A glycine has no side chain to offer, yet one sits in a loop at the heart of this site, where both chains of an antibody Fv reach for its backbone. The target is a bacterial DUF4437 domain-containing protein.

Here is the target: MSAKTLLVAATTLVLSPCLAAEPLAGNRYVPADKLPWYKEAPDLPVQLAPLWGDRAKGEGGTLLRTPGGFDSGLHNHTADYWAVVIEGEWRHWVPSTGEGKGVVLKPGAHWTQIKDQWHQDACVSKIPCTIFLFNRDPYVTHFPK

And here is our starting Fv: VH: QVQLQESGPGLVKPSETLSLTCTVSGLPVDLFNLHWVRQAPGKGLEWLGVIDPYGETFYNTPFTSRLTISVDTSKNQFSLKLSSVTAADTAVYYCARSDFNLLEHWGQGTLVTVSS VL: EIVLTQSPDFQSVTPKEKVTITCRASQSISILLHWYQQKPDQSPKLLIKHITQLQSGIPSRFSGSGSGTDFTLTINSLEAEDAATYYCQQMGFNSSTFGQGTKLEIK

Modelled complex:
């Protein structure tokens, strides 16, 4: 007496984990003179050094460096950011609301910027400015058309 | 596209106030750093000053006592006033907008003559 | 306060020649130094930004170089339409200075 057994393969749906920061694989130590500076926009005098992550694709920590007297013009970003002045004196302001008016940010000062809000930045010292910037979500910069 | 155009009297008497207006079209006037630059006949360019998006002004040192730059957001204009003029203030006056510390956008200029 | 001094003030030049214009700053400046061309009865036109970078639409015969206090604009095969006055400019957040200008005329 033969019975044919039909095997039904169960397909397991694998859901991707939440987008969270990956654990560090170990400690890293990078001397300041070994930082991987590059120009994101080759025709602008702004340099970036990623400390971790790729800020255009997700969470990252980045150093940003400008000459003294640099003025970014009006712009916005697709992500919130948190920032600290490392060197130089910085201004950040929001023309539409008046936030940041008259404030000069010196080394150690901290500020935040919400996504999609038009703002302007300047290095108001004669010496170069260095800024640490943290973003949680993909960070893309837009300028007025 | 952003455009700038100067307007005002072409003749000003000595000791009076030179007053010019720059009309900005395309974008709100208070989004950018806005400059005045002048050029005396046969001479070079001379930067006069700038007004920033907050309305803060910075003037070239020789002009700090005579120069006022201001913004009228309701008309989308910014203006120049230069008091106590002499013949030495006869020049073509340009308004300009800076992006990334660059004066890329200039008005076509307006001649102002200081004469009795 | 930064003073920019150009040399020469005036030069009569022949087509196809190489032309060099210098700009000297009274103190060291950053890379925020730019060059402008001005033809008679026209507004100034940006040629070179940040010492070395050609503005879009400017012919490749123009080039810029320098650092610190000494900067140079070079025209590597002069054309008749290059007869104009040339200015260097330094620009900071709250101040700017132009050089006195260099007038080029065609022989």
């Amino acid at each position: 007496m033969s019975a044919k057994t039909l095997l039904v393969a169960a397909t397991t749906l694998v859901l991707s984990p939440c987008l969270a920061a990956e654990p560090l694989a170990g400690n890293r130590y990078v001397p300041a003179d070994k930082l991987p500076w590059y120009k994101e926009a080759p025709d602008l005098p702004v340099q970036l050094a990623p400390l971790w992550g790729d800020r255009a694709k997700g969470e990252g920590g980045t150093l940003l460096r400008t000459p003294g007297g640099f003025d970014s013009g009006l712009h916005n970003h697709t992500a919130d950011y948190w920032a600290v002045v490392i060197e130089g004196e910085w201004r950040h302001w929001v023309p539409s609301t008046g936030e940041g008016k008259g404030v000069v940010l010196k080394p150690g000062a901290h500020w935040t910027q919400i996504k999609d809000q038009w703002h302007q930045d300047a290095c108001v010292s004669k010496i170069p400015c260095t800024i640490f910037l943290f973003n949680r979500d993909p960070y893309v910069t837009h300028f007025p058309k | 596209q952003v455009q700038l155009q100067e307007s005002g009297p072409g003749l000003v008497k000595p000791s009076e106030t030179l007053s010019l207006t720059c009309t900005v079209s395309g974008l709100p006037v208070d989004l950018f750093n806005l400059h005045w630059v002048r050029q005396a006949p046969g001479k070079g360019l001379e930067w006069l000053g700038v007004i920033d998006p907050y309305g803060e002004t910075f003037y070239n040192t020789p002009f700090t006592s005579r120069l006022t730059i201001s913004v009228d957001t309701s008309k989308n204009q910014f203006s120049l006033k230069l008091s106590s003029v002499t013949a030495a203030d006869t020049a073509v006056y340009y308004c300009a907008r800076s992006d990334f510390n660059l004066l890329e956008h200039w008005g076509q200029g307006t001649l102002v003559t200081v004469s009795s | 306060e930064i003073v920019l001094t150009q040399s020469p003030d005036f030069q009569s030049v022949t087509p196809k020649e190489k032309v060099t214009i210098t700009c000297r700053a009274s103190q060291s400046i950053s890379i925020l130094l730019h060059w402008y061309q001005q033809k008679p009865d026209q507004s100034p036109k940006l040629l070179i930004k940040h010492i070395t970078q050609l503005q879009s639409g400017i012919p490749s015969r123009f080039s810029g170089s320098g650092s610190g206090t000494d900067f140079t604009l070079t025209i590597n095969s002069l054309e008749a339409e290059d007869a104009a006055t040339y200015y260097c400019q330094q620009m900071g957040f709250n101040s700017s200075t132009f050089g006195q200008g260099t007038k080029l005329e065609i022989k």

Every structure and every verdict on binding here comes from computation, not experiment. Numbering is sequential along each chain, not by an antibody scheme. The baseline is the best design so far, and the glycine is the target's Gly69.

Begin with light-chain Leu32, in CDR-L1, which rests against that glycine. Is the predicted effect of L32F on affinity positive, negative, or null? Strongly negative. The variant has no reliable bound arrangement, so there are no new contacts to read. Perhaps a rigid ring cannot fit so close to the target's backbone.

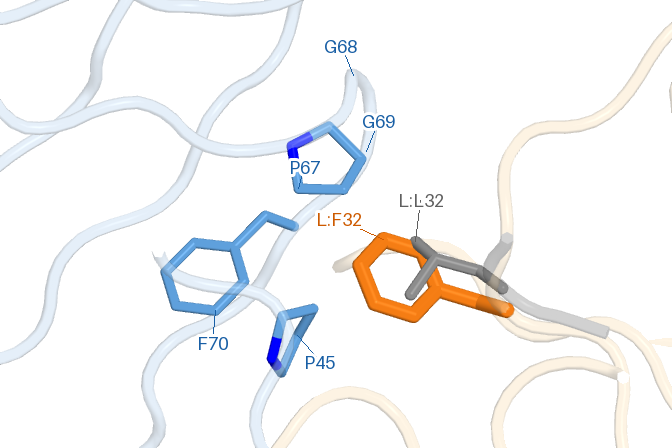
Light-chain L32F near target Pro67, Gly69 and Phe70, with the old side chain gray, the new one orange and the target's residues blue. In every panel, a dashed line is a polar contact in that particular model; only those that persist from model to model count as bonds in the text.

Next door, light-chain Ile31 lies against the target's Pro45 and Pro67. Does I31Y give the target a stronger predicted partner than the baseline? No, a far weaker one, which cannot be placed with confidence. Aromatic rings often stack well on prolines, but this spot may only have room for something compact.

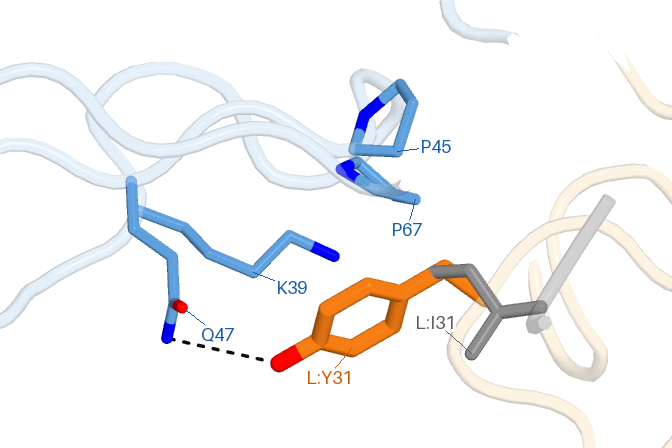
Light-chain I31Y, with target Lys39, Pro45, Gln47 and Pro67.

In CDR-H2, heavy-chain Glu56 forms a salt bridge with Arg91 on a target strand. Would E56P help or hurt the modelled interaction? It hurts badly, and the binding geometry becomes uncertain. Proline cannot pair with arginine and also constrains the backbone, so either change could be responsible.

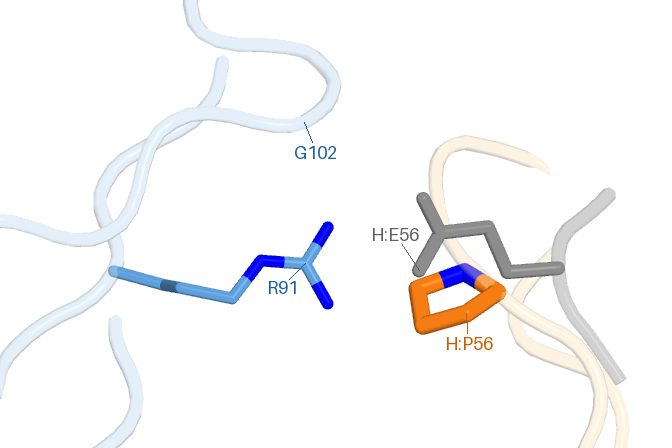
Heavy-chain E56P laid onto the earlier design's pose, with target Arg91 and Gly102.

The same loop already holds a proline, heavy-chain Pro53, which touches the target's Pro95 and Gln120. What does P53Q do to predicted affinity? It lowers it sharply, and no dependable complex emerges. The compact ring probably supplies a shape, to the loop or the contact, that flexible, polar glutamine cannot.

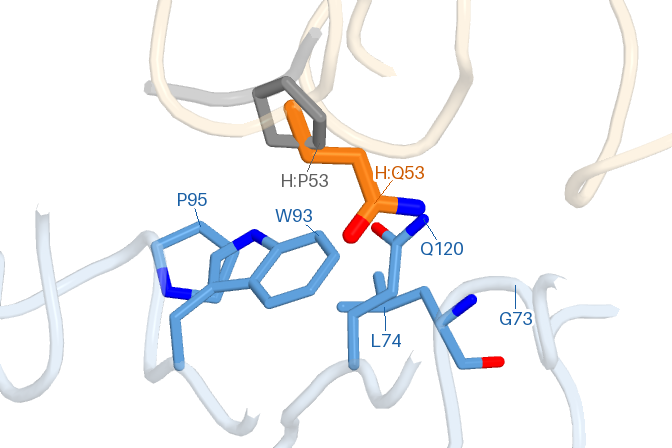
Heavy-chain P53Q laid onto the earlier design's pose, with target Leu74, Trp93, Pro95 and Gln120.

Return to light-chain Leu32, against the target's Gly69. Does its isomer, through L32I, make a stronger predicted partner? No, a much weaker one, with no trustworthy placement. Isoleucine is just as large and similarly greasy, but it branches nearer the backbone. Taken with phenylalanine, this suggests that leucine's particular shape matters. The starting design remains our baseline.

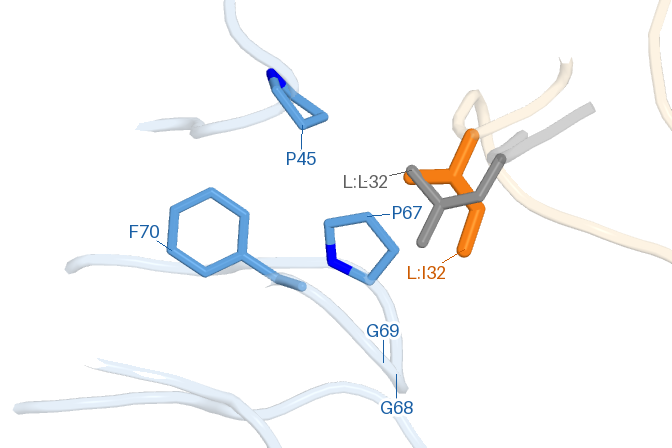
Light-chain L32I, with target Pro67, Gly68, Gly69 and Phe70.

In CDR-L3, light-chain Phe93 shares a backbone hydrogen bond with the target's Gly69 and touches its Asp71, Arg91, Trp93, Ala122 and Val124. Should we expect F93W to help or hurt binding? It is predicted to help, and this variant becomes the baseline. The tryptophan keeps the backbone bond and lies on target Arg91, Ala122 and Val124, though it drops the other two contacts. Elsewhere, light-chain Gln27 gains a hydrogen bond to target Lys126, while light-chain Gln53 stops leaning on target Asp43. The broader ring plausibly covers this patch better.

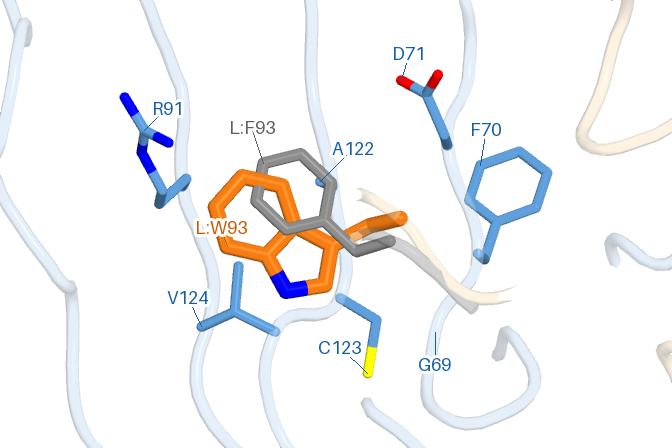
Light-chain F93W, with target Gly69, Asp71, Arg91, Ala122 and Val124.

Light-chain His50, in CDR-L2, sits against the target's Pro45. Is the computed effect of H50V on affinity positive, negative, or null? Negative, so histidine stays. Valine still reaches that proline, and light-chain Ser30 even picks up target Gly68, so the contacts alone do not explain the loss. A flat ring may simply suit the proline better.

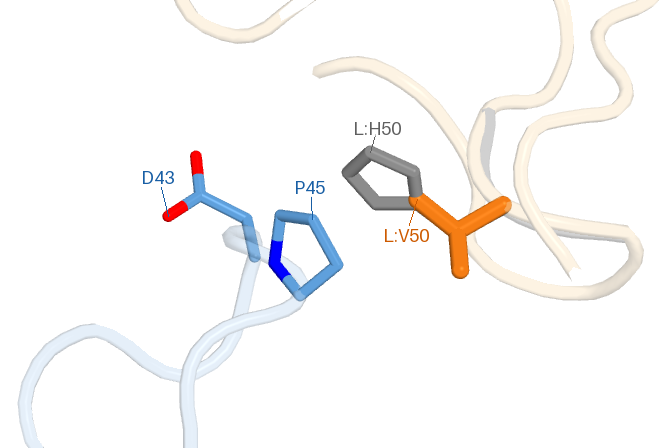
Light-chain H50V, with target Asp43 and Pro45.

Heavy-chain Leu31, in CDR-H1, now touches the target's Leu74 and Pro144. Does L31F offer a stronger predicted partner? No, a roughly equivalent one, and we keep leucine. Phenylalanine meets the same two residues, which suggests that this hydrophobic patch accepts extra bulk without rewarding it.

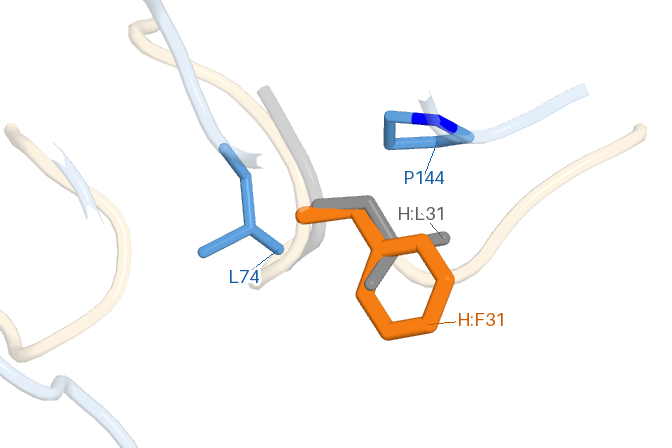
Heavy-chain L31F, with target Leu74 and Pro144.

Back in CDR-L3, light-chain Gly92 only grazes the target's Gly69. Would G92S help or hurt the modelled interaction? It helps, and the swap joins the baseline. Serine makes the same faint contact, so the interface shows no obvious cause. One possibility is that replacing a flexible glycine steadies the loop carrying light-chain Trp93.

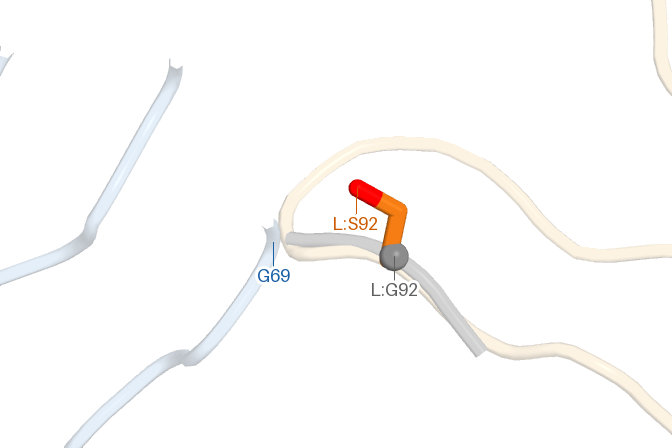
Light-chain G92S, with target Gly69.

In CDR-H3, heavy-chain Asn101 hydrogen-bonds to the backbone of target Gly69 and Asp71, while nestling against target Phe70 and Asp71. Does N101L raise predicted affinity, lower it, or leave it alone? It lowers it greatly, leaving no convincing bound structure. Leucine has roughly asparagine's outline but lacks its amide, so it probably leaves the target's polar backbone groups without partners.

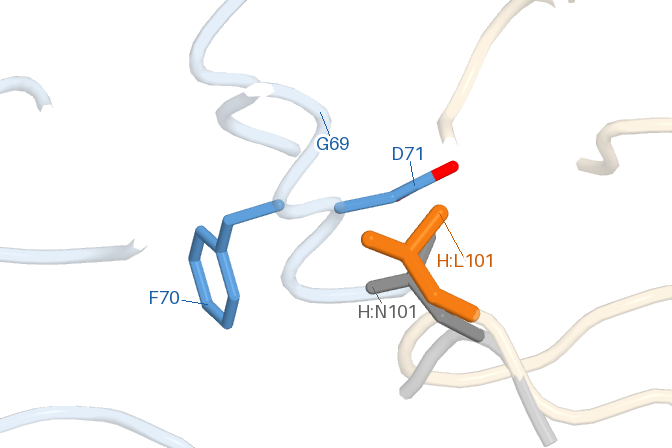
Heavy-chain N101L, with target Gly69, Phe70 and Asp71.

Consider light-chain Ser92 again, just brushing the target's Gly69. Is the S92N variant predicted to be a stronger partner than the baseline? No, about an equal one, so serine stays. Asparagine settles more fully against the glycine to no evident benefit. That fits the idea that either side chain serves mainly to restrain the loop.

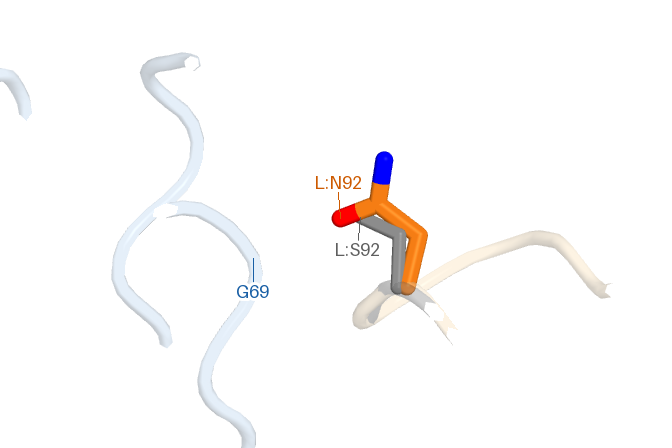
Light-chain S92N, with target Gly69.

Light-chain Gln53, in CDR-L2, hydrogen-bonds to the backbone of the target's Pro42. Would Q53H help or hurt computed binding? Neither, really, and the baseline stands. Histidine only skims target Lys39 and Pro42, but light-chain His50 gains a hydrogen bond to the backbone of target Asp43. One bond may be making up for the other.

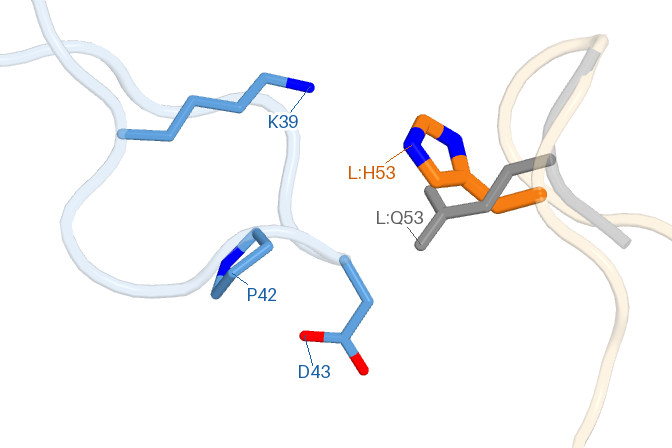
Light-chain Q53H, with target Lys39, Pro42 and Asp43.

Heavy-chain Asp52, in CDR-H2, makes only glancing contact with the target's Trp93. Is the predicted effect of D52L on affinity positive, negative, or null? Strongly positive, and we carry it forward. Leucine itself still hardly meets that tryptophan, but its neighbours adjust: heavy-chain Pro53 gains contact with target Gln120, and heavy-chain Tyr54 trades target Gly98 for Ser96. Removing a charge beside an aromatic surface may lower the cost of shedding water, and the loop may also seat better.

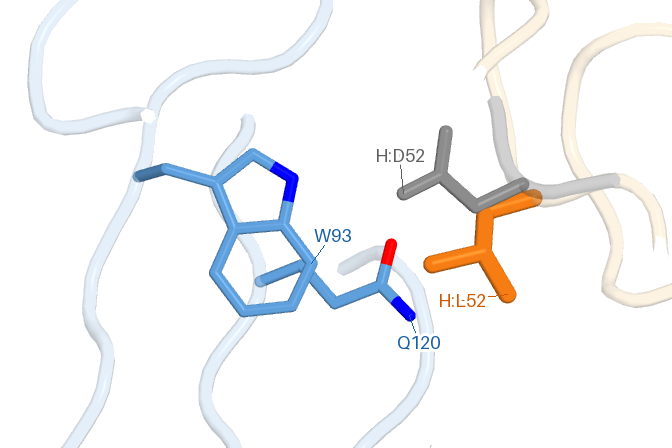
Heavy-chain D52L, with target Trp93 and Gln120.

Look once more at heavy-chain Asn101, bonded to the backbone of target Gly69 and Asp71. With that aspartate nearby, does N101K make a stronger predicted partner? No, a far weaker one. Lysine finds no consistent contact with the target, and light-chain Ser30 loses its hold on target Gly68. As with leucine, the likely trouble is the loss of a short amide matched to the backbone, which a positive charge does not replace.

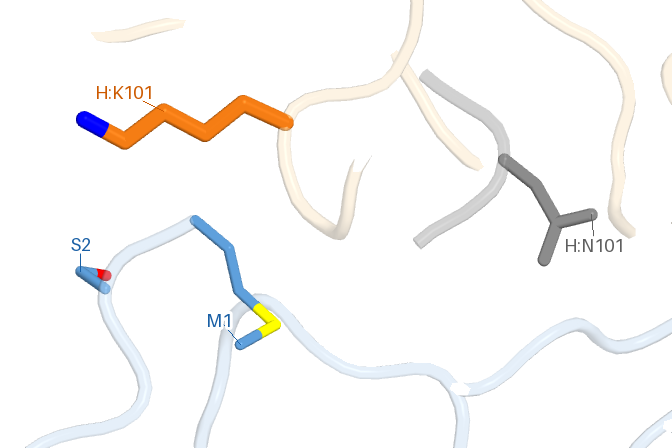
Heavy-chain N101K, with the old binder laid onto the new pose and target Met1 and Ser2 drawn.

The best variant of the series therefore combines light-chain G92S+F93W with heavy-chain D52L. It is predicted to bind far better than the start, and its interface is modelled with confidence.

Here is its sequence: VH: QVQLQESGPGLVKPSETLSLTCTVSGLPVDLFNLHWVRQAPGKGLEWLGVILPYGETFYNTPFTSRLTISVDTSKNQFSLKLSSVTAADTAVYYCARSDFNLLEHWGQGTLVTVSS VL: EIVLTQSPDFQSVTPKEKVTITCRASQSISILLHWYQQKPDQSPKLLIKHITQLQSGIPSRFSGSGSGTDFTLTINSLEAEDAATYYCQQMSWNSSTFGQGTKLEIK

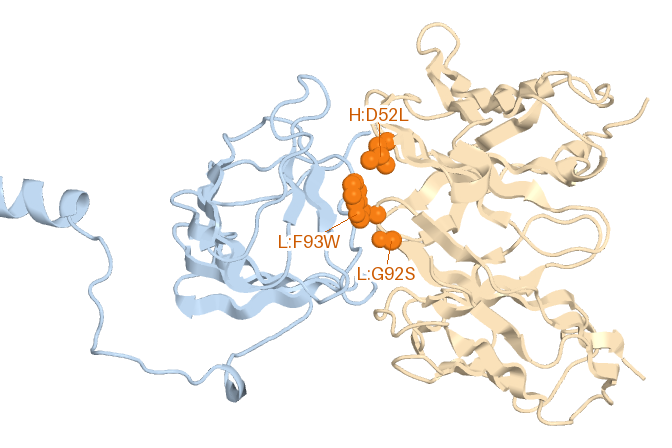
The whole final complex, with the target pale blue, the binder pale orange and the side chains that differ from the start as orange spheres.

So what does this target want? Around its Gly69 loop, the predictions favor backbone hydrogen bonds and closely fitted shapes: asparagine at heavy-chain 101, isoleucine at light-chain 31 and leucine at light-chain 32. They favor a broad tryptophan at light-chain 93 over target Arg91, Ala122 and Val124, with serine or asparagine preferred to glycine just before it. In heavy-chain CDR-H2, they favor leucine over aspartate at 52, proline at 53, and a glutamate at 56 to pair with target Arg91. Against target Pro45, histidine does better than valine at light-chain 50.

Heavy-chain 31 and light-chain 53 each tolerate the one alternative tried. The predictions argue against aromatic bulk at light-chain 31 or 32, isoleucine at light-chain 32, glutamine at heavy-chain 53, proline at heavy-chain 56, and a greasy or positively charged replacement for the amide of heavy-chain Asn101.